A binder for this site had to reconcile two kinds of chemistry. The helices and loops of the target, a transcriptional regulator from Hyphomicrobiales, mix aliphatic side chains that favor burial with charged and polar groups that need partners once they lose water. The binder was an antibody Fv. Every structure and every effect on binding described here was computed, not measured.

Target sequence: MSPAQCRAARALLGLQQGELAAIAKVSVVTVVGFEKERTKAQRATVEVLRQALERAGVDFIDGDEAAGDGVRIATPSLVQA

Starting design: VH: EVQLVQSGAEVKKPGASVKVSCKASGYDSTYDSAHWVRQAPGQGLEWMGRINFEDGETNYAQKFQGRVTMTRDTSISTAYMELSRLRSDDTAVYYCARAILDYWGQGTLVTVSS VL: QSVLTQPPSVSEAPRQRVTISCSGSSSNIGRYNVHWYQQLPGKAPKLLIYYNDERAAGVSDRFSGSKSGTSASLAISGLQSEDEADYYCAAWGYRNKTWVFGGGTKLTVL

Predicted complex (target, then binder):
């Protein structure tokens, strides 16, 4: 997940950086630093942010030669028997 | 420690306005929203609206559109909710909350009596 | 009328398990994530469960959440007298940037 994808995912979900920090259980400084590219976030930290956004309802789309990276609202797949 | 501290209880007459404050501490409120939720005596929770602390953007519940104004002062980390043209059925405890409503203020009782 | 429907009250004996339902539609619970709040008498609400099944920090594992289709449930096992409270489900509508709450459920431990 890139910083740009993180910003786009938040926008789709109507989440501010502080709100993402709360649901991901990280500091807001971590989110701001990652998205502004001021710090090299650890791979584990980026994965925690990605998973929080995925649980909140976003799919991340890897780019290829035909199209760049993207994000979209996912169809919830949570089913209880 | 995250804290939301609200202004004290108020008694108002019908037709007046009330402005409740909510001061945030223990986190950087700049990147967050303040939400306002009220609860009439013996009733459930009712969301009134939100304000984005960073840019001042507001979203109001339709029921309160035209009567509620939400503002913030970023220099003192404080959000405000003003409700105008008060009626007796506006008697409630008014709460502020942050983010996904994970932290709540202590509540402010507003009593509207003739 | 609340968009999210909860039973007005439920009761169960100590040490037993209770579930509290939250019914909605495809345009709310079917689309959006569900959160649960506990309100003890005379206190502000407290977050219990967010995003359907995630427990908030410091919340006992006796509390669990689930969502299926247009319904969500809060389960409380090992009931204690301290669990007597009002419980609310809520959903954030990110398309219109609004919160909706259920009508609340009063839990009594008999």
């Amino acid at each position: 997940m890139s910083p740009a994808q993180c910003r786009a995912a938040r926008a789709l979900l109507g989440l501010q950086q502080g709100e993402l920090a709360a649901i991901a259980k990280v500091s807001v400084v971590t989110v701001v630093g990652f998205e502004k590219e001021r710090t090299k976030a650890q791979r584990a930290t980026v994965e925690v942010l990605r998973q929080a956004l995925e649980r909140a309802g976003v799919d991340f789309i890897d780019g290829d030669e035909a199209a760049g990276d993207g994000v979209r609202i996912a169809t919830p797949s949570l089913v209880q028997a | 420690e995250v804290q939301l501290v609200q202004s004290g209880a108020e008694v108002k007459k019908p037709g007046a306005s009330v402005k409740v404050s909510c001061k945030a501490s223990g986190y950087d409120s700049t990147y967050d929203s303040a939400h306002w939720v009220r609860q009439a005596p013996g009733q459930g929770l009712e969301w009134m609206g939100r304000i984005n602390f960073e840019d001042g953007e507001t979203n109001y519940a339709q029921k309160f559109q035209g009567r509620v104004t939400m503002t913030r002062d970023t220099s003192i980390s404080t959000a405000y909710m003003e409700l105008s043209r008060l009626r007796s059925d506006d008697t409630a405890v008014y709460y502020c909350a942050r983010a996904i409503l994970d932290y709540w203020g202590q509540g402010t009782l507003v009593t509207v009596s003739s | 009328q609340s968009v999210l429907t909860q039973p007005p009250s439920v009761s169960e004996a100590p040490r037993q398990r209770v579930t509290i339902s939250c019914s909605g539609s495809s345009s709310n619970i079917g689309r959006y994530n569900v959160h649960w709040y506990q309100q003890l008498p005379g206190k502000a609400p407290k977050l219990l469960i967010y995003y359907n099944d995630e427990r908030a920090a410091g919340v006992s594992d006796r509390f669990s959440g689930s969502k299926s289709g247009t319904s969500a449930s809060l389960a409380i096992s090992g009931l204690q007298s301290e669990d007597e409270a009002d419980y609310y489900c809520a959903a954030w509508g990110y398309r219109n940037k609004t919160w909706v709450f259920g009508g609340g459920t009063k839990l009594t431990v008999l």

Numbering runs sequentially along each chain and follows no antibody scheme. Binder residues are marked VH or VL, and unmarked residues belong to the target. Each variant was built on, and compared with, the best design so far, called the reference. The first reference was the starting design, which had no reliably modelled binding pose.

## Variant 1

VH Tyr31Trp enlarged an aromatic residue in CDR-H1, for which no contacts could be assigned. The variant ranked worse and was dropped. The larger indole ring brought no dependable pose, so there was no interface to explain the result.

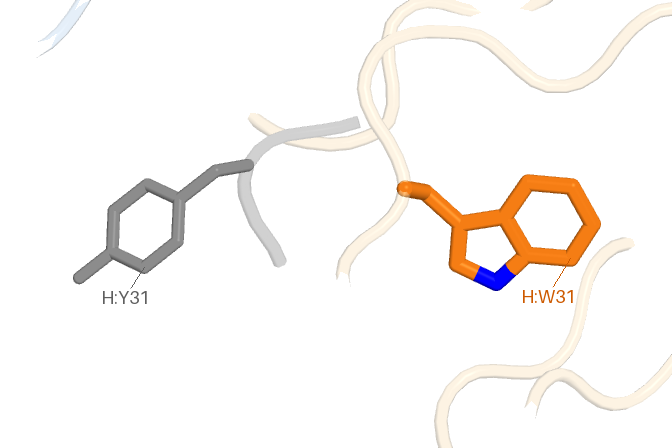
VH Tyr31Trp, with the old binder laid onto the new pose, the old side chain gray and the new one orange; target residues, blue in these close-ups, are too distant to be drawn here. Only one of the repeated predictions is pictured each time, with dashes for its possible hydrogen bonds; some don't hold up in repeat predictions, and the text doesn't count them.

## Variant 2

VH Ser33Thr added a methyl group beside a CDR-H1 hydroxyl with no known partner. Predicted affinity fell, and the serine stayed. Threonine keeps the ability to hydrogen bond while adding a branch, but the docking remained too uncertain to say why that mattered.

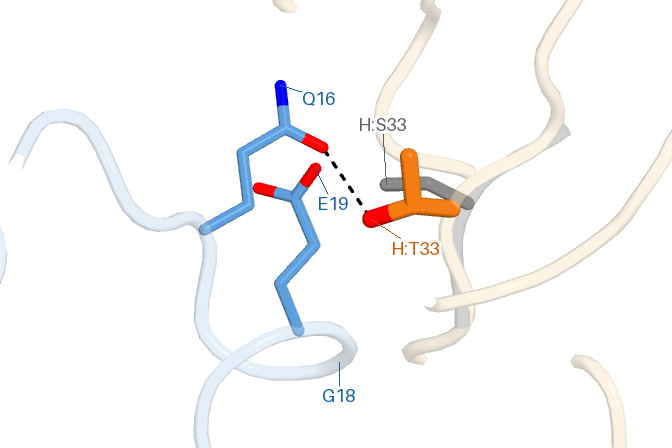
VH Ser33Thr near Gln16, Gly18 and Glu19, with the old binder laid onto the new pose.

## Variant 3

VH His35Leu replaced a polar CDR-H1 ring, also without assignable contacts, with an aliphatic side chain. It was predicted to impair binding and was not kept. The pose stayed unresolved, so the loss could not be traced to an interaction.

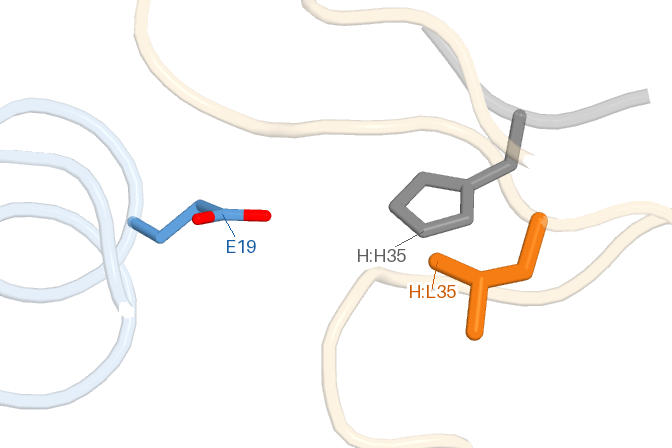
VH His35Leu beside Glu19.

## Variant 4

VH Asp32Arg + VH His35Val reversed one charge in CDR-H1 and removed the same imidazole. Neither original residue had an established contact. The pair ranked worse and was discarded. Again no credible complex emerged, and the two effects could not be separated.

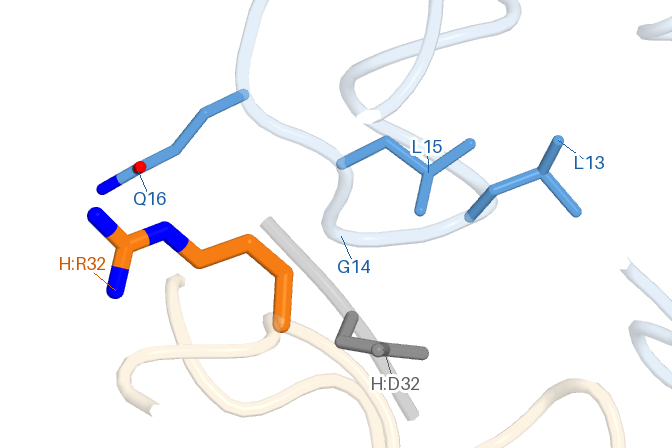
VH Asp32Arg near Leu13, Gly14, Leu15 and Gln16, with the old binder laid onto the new pose.

## Variant 5

VL Tyr50Lys + VL Asp53Asn changed a framework residue and a nearby CDR-L2 residue, neither with a defined partner. Together they were predicted to diminish binding, and the reference stood. Making this region more positive did not settle the Fv on the target.

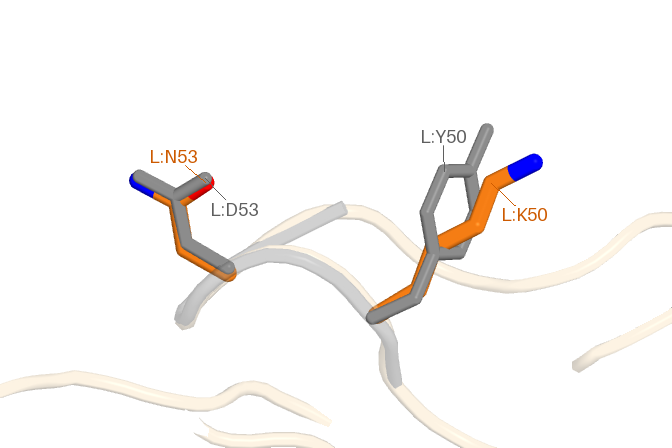
VL Tyr50Lys + VL Asp53Asn, with the old binder laid onto the new pose and no target residue close enough to draw.

## Variant 6

VH Asp32Gly + VH Ala99Val removed a side chain from CDR-H1 and enlarged one in CDR-H3, both at positions with unknown contacts. Predicted affinity fell, so neither was retained. The added flexibility and hydrophobic bulk left the binding mode undetermined.

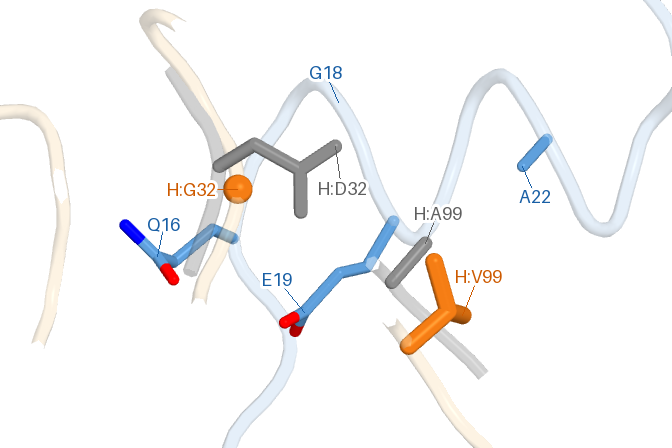
VH Asp32Gly + VH Ala99Val near Gln16, Gly18, Glu19 and Ala22.

## Variant 7

VL Tyr94Phe + VL Arg95Leu stripped a hydroxyl and a charge from CDR-L3, where no contacts had been established. This variant ranked worse and was set aside. The more hydrophobic loop gave no trustworthy pose from which to infer a cause.

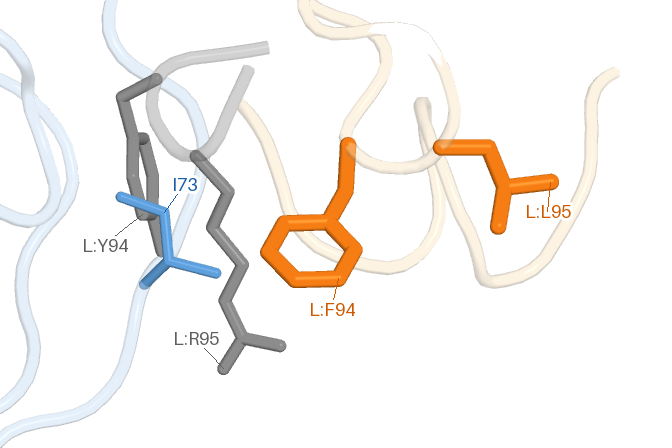
VL Tyr94Phe + VL Arg95Leu near Ile73, with the old binder laid onto the new pose.

## Variant 8

VH Ala99Asn + VL Asn33Leu put an amide into CDR-H3 and an aliphatic side chain into CDR-L1. The old residues had no assignable contacts. The pair was predicted to improve binding greatly and became the reference.

A well-defined complex now appeared. VH Asn99 rested against Gly18 and Glu19, and VL Leu33 against Ala56. A compact amide plausibly suited the polar stretch of helix, while leucine offered a nonpolar surface to the alanine's methyl group. Neither mutation was tried alone, so the gain belonged to the pair.

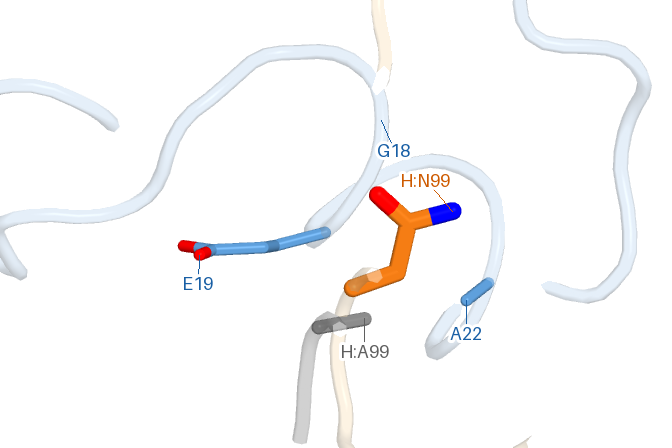
VH Ala99Asn beside Gly18, Glu19 and Ala22.

## Variant 9

VH Asn59Phe + VL Tyr50Arg altered both chains. VH Asn59, in CDR-H2, had only grazed Gln16, whereas VL Tyr50 lay against Ile23 and Lys25 and hydrogen bonded to the lysine. Predicted affinity fell sharply, and the variant was rejected.

The defined pose was lost. Arginine may have removed useful ring packing and placed a positive charge next to Lys25, although the phenylalanine could also have contributed.

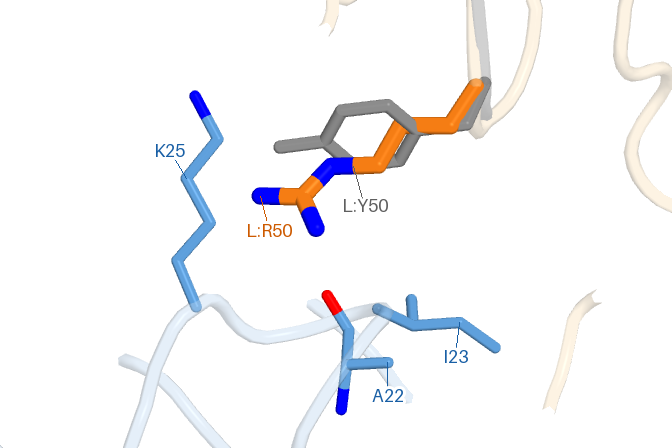
VL Tyr50Arg near Ala22, Ile23 and Lys25, with the variant laid onto the earlier design's pose.

## Variant 10

VH Ala34Met + VL Lys97Leu changed a CDR-H1 residue with no persistent target contact and a CDR-L3 residue that brushed Gly14. The combination was predicted to boost binding, and both mutations were carried forward.

VH Met34 still made no lasting contact, and VL Leu97 only brushed Gly14, but VH Ser33 gained a hydrogen bond to Gln16. The benefit may have been indirect, perhaps through methionine adjusting the loop that carried the serine. The contacts did not show which mutation was responsible.

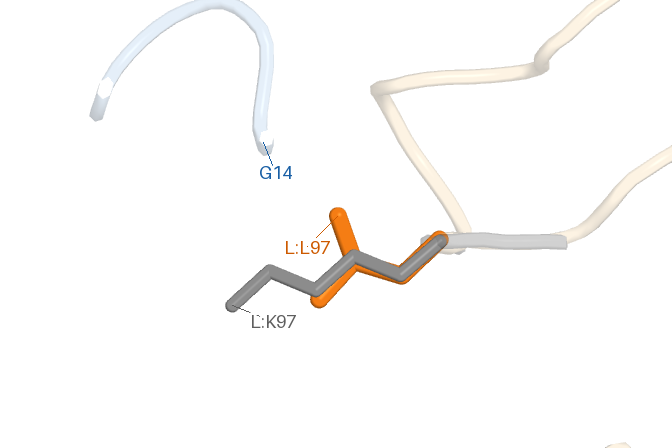
VL Lys97Leu beside Gly14.

## Variant 11

VH Asn59Tyr + VL Leu97Arg replaced two peripheral residues, which lightly touched Gln16 and Gly14, respectively. The variant ranked worse and was dropped.

VL Arg97 hydrogen bonded to the Ala11 backbone and packed against Gly14, while VH Tyr59 found no stable partner. VH Tyr31 gained contact with Gln17. However, the hydrogen bonds from VH Ser33 to Gln16 and from VH His35 to Glu19 disappeared, as did the packing of VH Arg50 on Gln16. The new contacts apparently could not repay the disruption of this polar network.

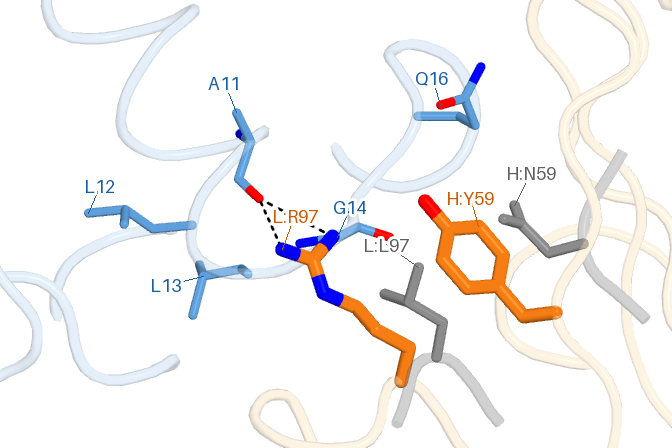
VL Leu97Arg + VH Asn59Tyr near Ala11, Leu12, Leu13, Gly14 and Gln16.

## Variant 12

VL Tyr51Thr shortened a CDR-L2 residue that packed against Ile23 and Arg55 and made a backbone hydrogen bond with Arg55. Predicted affinity rose, and this became the reference.

VL Thr51 kept the Ile23 contact and the backbone bond, and added another hydrogen bond to Arg55. VL Trp92 also gained a bond to the Gly14 backbone. In exchange, VL Tyr50 lost its contacts with Lys25, and VL Glu54 lost its salt bridge to Arg55. Threonine probably suited this spot because it could offer nonpolar surface to isoleucine and a hydroxyl to arginine in little space.

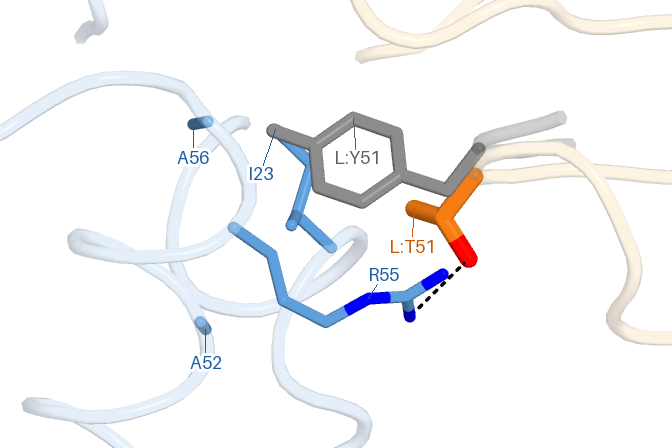
VL Tyr51Thr among Ile23, Ala52, Arg55 and Ala56.

## Variant 13

VL Tyr94Asp put a carboxylate in place of a CDR-L3 ring that lay against Leu13 and Ile73. The mutation was predicted to impair binding, so the tyrosine stayed.

VL Asp94 held no consistent contact, and VL Arg31 came away from Pro76. VL Tyr50 regained packing on Lys25 and VL Glu54 formed a salt bridge with it, evidently without compensating. A short, charged side chain was likely a poor cover for two aliphatic residues.

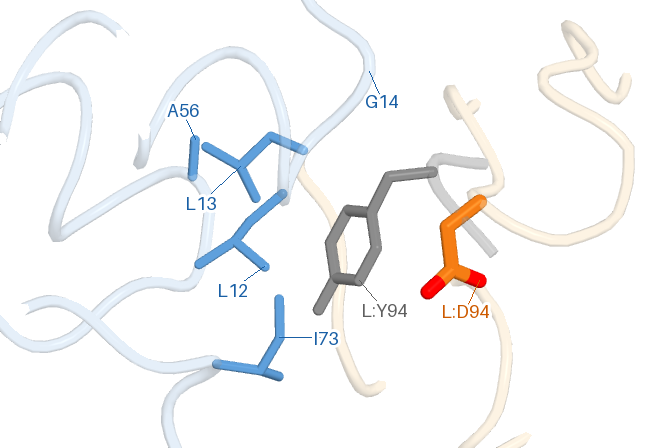
VL Tyr94Asp near Leu12, Leu13, Gly14, Ala56 and Ile73.

## Variant 14

VH Ile100Phe + VL Trp92Leu changed both CDR3 loops. VH Ile100 sat against Ala22 and Ile23, while VL Trp92 packed on Gly14 and hydrogen bonded to the backbone of Leu13 and Gly14. The variant ranked far worse and was discarded.

VH Phe100 kept the old contacts and reached Glu19, but VL Leu92 merely skimmed Leu13. VH Ser33 lost its bond to Gln16 and its packing on Gln16 and Glu19, although VH Tyr31 gained contact with Gln17. Leucine lacks the indole NH and flat face that suit exposed backbone, which may explain the loss. Crowding by phenylalanine was also possible.

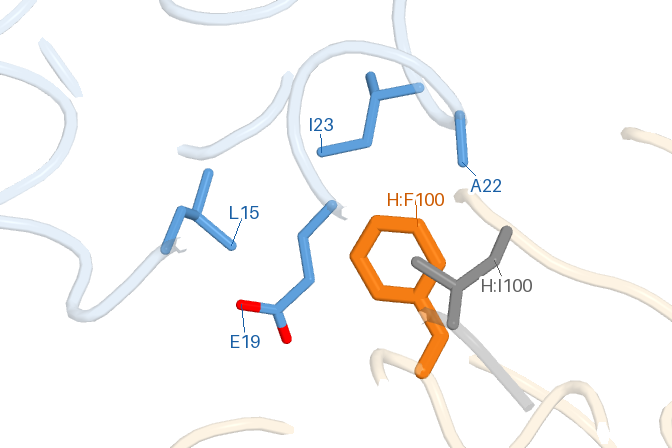
VH Ile100Phe near Leu15, Glu19, Ala22 and Ile23.

## Variant 15

VH Ile100Val + VL Thr51Trp trimmed the residue lying on Ala22 and Ile23 and enlarged the one that touched Ile23 and bonded to Arg55. The pair was predicted to diminish binding greatly and was not kept.

VH Val100 contacted Glu19, Ala22 and Ile23. VL Trp51 packed against Ile23, Ala52 and Arg55 and retained the backbone bond, but lost threonine's additional hydrogen bond. VL Trp92 lost its bond to Gly14, while VL Tyr50 and VL Glu54 engaged Lys25. This largely reversed the changes of variant 12, suggesting that a large ring at VL position 51 shifted the fit unfavorably, though valine's share remained unknown.

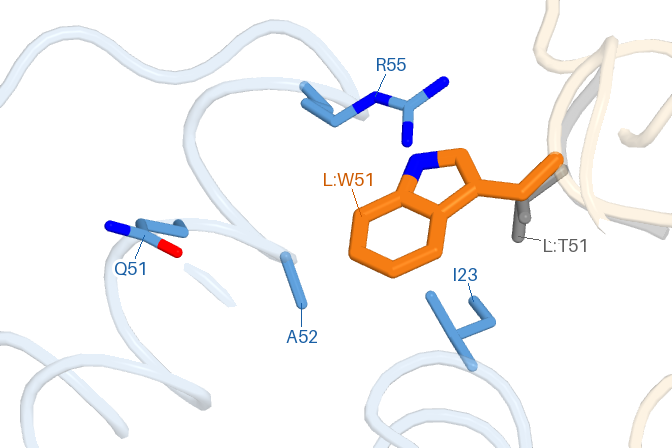
VL Thr51Trp among Ile23, Gln51, Ala52 and Arg55.

## Variant 16

VH His35Phe + VL Asp53Gln replaced a hydrogen-bond partner of Glu19 and a salt-bridge partner of Arg55. Predicted affinity fell steeply, and the reference was unchanged.

VH Phe35 hardly reached Glu19, and VL Gln53 had no sustained contact. VH Ser33 and VH Arg50 also lost their contacts with Gln16. Phenylalanine cannot donate a hydrogen bond and glutamine carries no charge, so the likely cost was weaker pairing of two charged target residues, in unknown proportions.

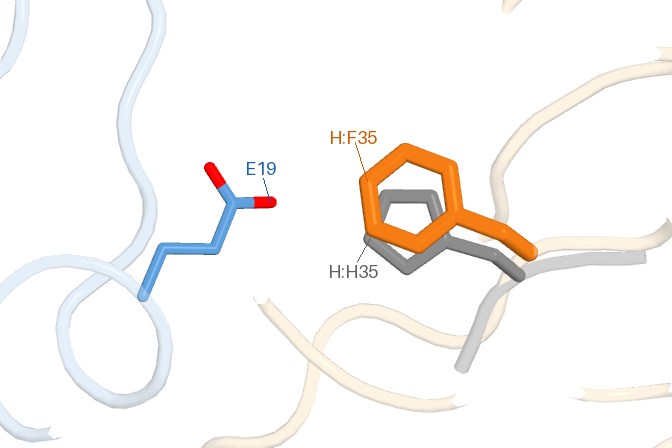
VH His35Phe beside Glu19.

## The final design

The best design was variant 12, which ranked far better than the start and had a confidently modelled interface. It carried VH Ala34Met + VH Ala99Asn + VL Asn33Leu + VL Tyr51Thr + VL Lys97Leu.

Final sequences: VH: EVQLVQSGAEVKKPGASVKVSCKASGYDSTYDSMHWVRQAPGQGLEWMGRINFEDGETNYAQKFQGRVTMTRDTSISTAYMELSRLRSDDTAVYYCARNILDYWGQGTLVTVSS VL: QSVLTQPPSVSEAPRQRVTISCSGSSSNIGRYLVHWYQQLPGKAPKLLIYTNDERAAGVSDRFSGSKSGTSASLAISGLQSEDEADYYCAAWGYRNLTWVFGGGTKLTVL

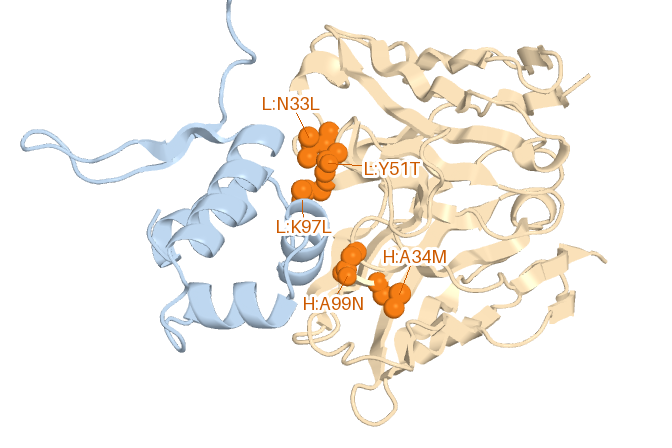
The final complex, with the target pale blue, the binder pale orange and side chains that differ from the start shown as orange spheres.

## What the target wanted

The predictions favored a polar network around Gln16 and Glu19. VH Ser33 hydrogen bonded to both, while VH His35 and VH Arg50 met Glu19 with a hydrogen bond and a salt bridge. VH Asn52 and VH Asn99 packed alongside. At the edge, VH Tyr31 covered Val28 and Val32 and bonded backbone to backbone with Gly18, and VH Glu54 paired with Lys36.

Around Ile23, the models favored medium-sized aliphatic side chains at VH Ile100 and VL Leu33, with a small hydroxyl residue at VL Thr51 and a carboxylate at VL Asp53 for Arg55. The Leu13 and Gly14 loop suited aromatics: VL Trp92 to bond to its backbone, and VL Tyr94 to span Leu13 and Ile73.

The predictions argued against a carboxylate at VL position 94 and a large ring at VL position 51. Less certainly, because the evidence came from paired mutations or unresolved poses, they disfavored nonpolar residues at VH position 35, aromatics at VH position 59, positive charge at VL position 50, and replacing VH Ile100, VL Asp53 or VL Trp92. Extra contacts did not raise predicted affinity when they came at the expense of the network around Gln16 and Glu19.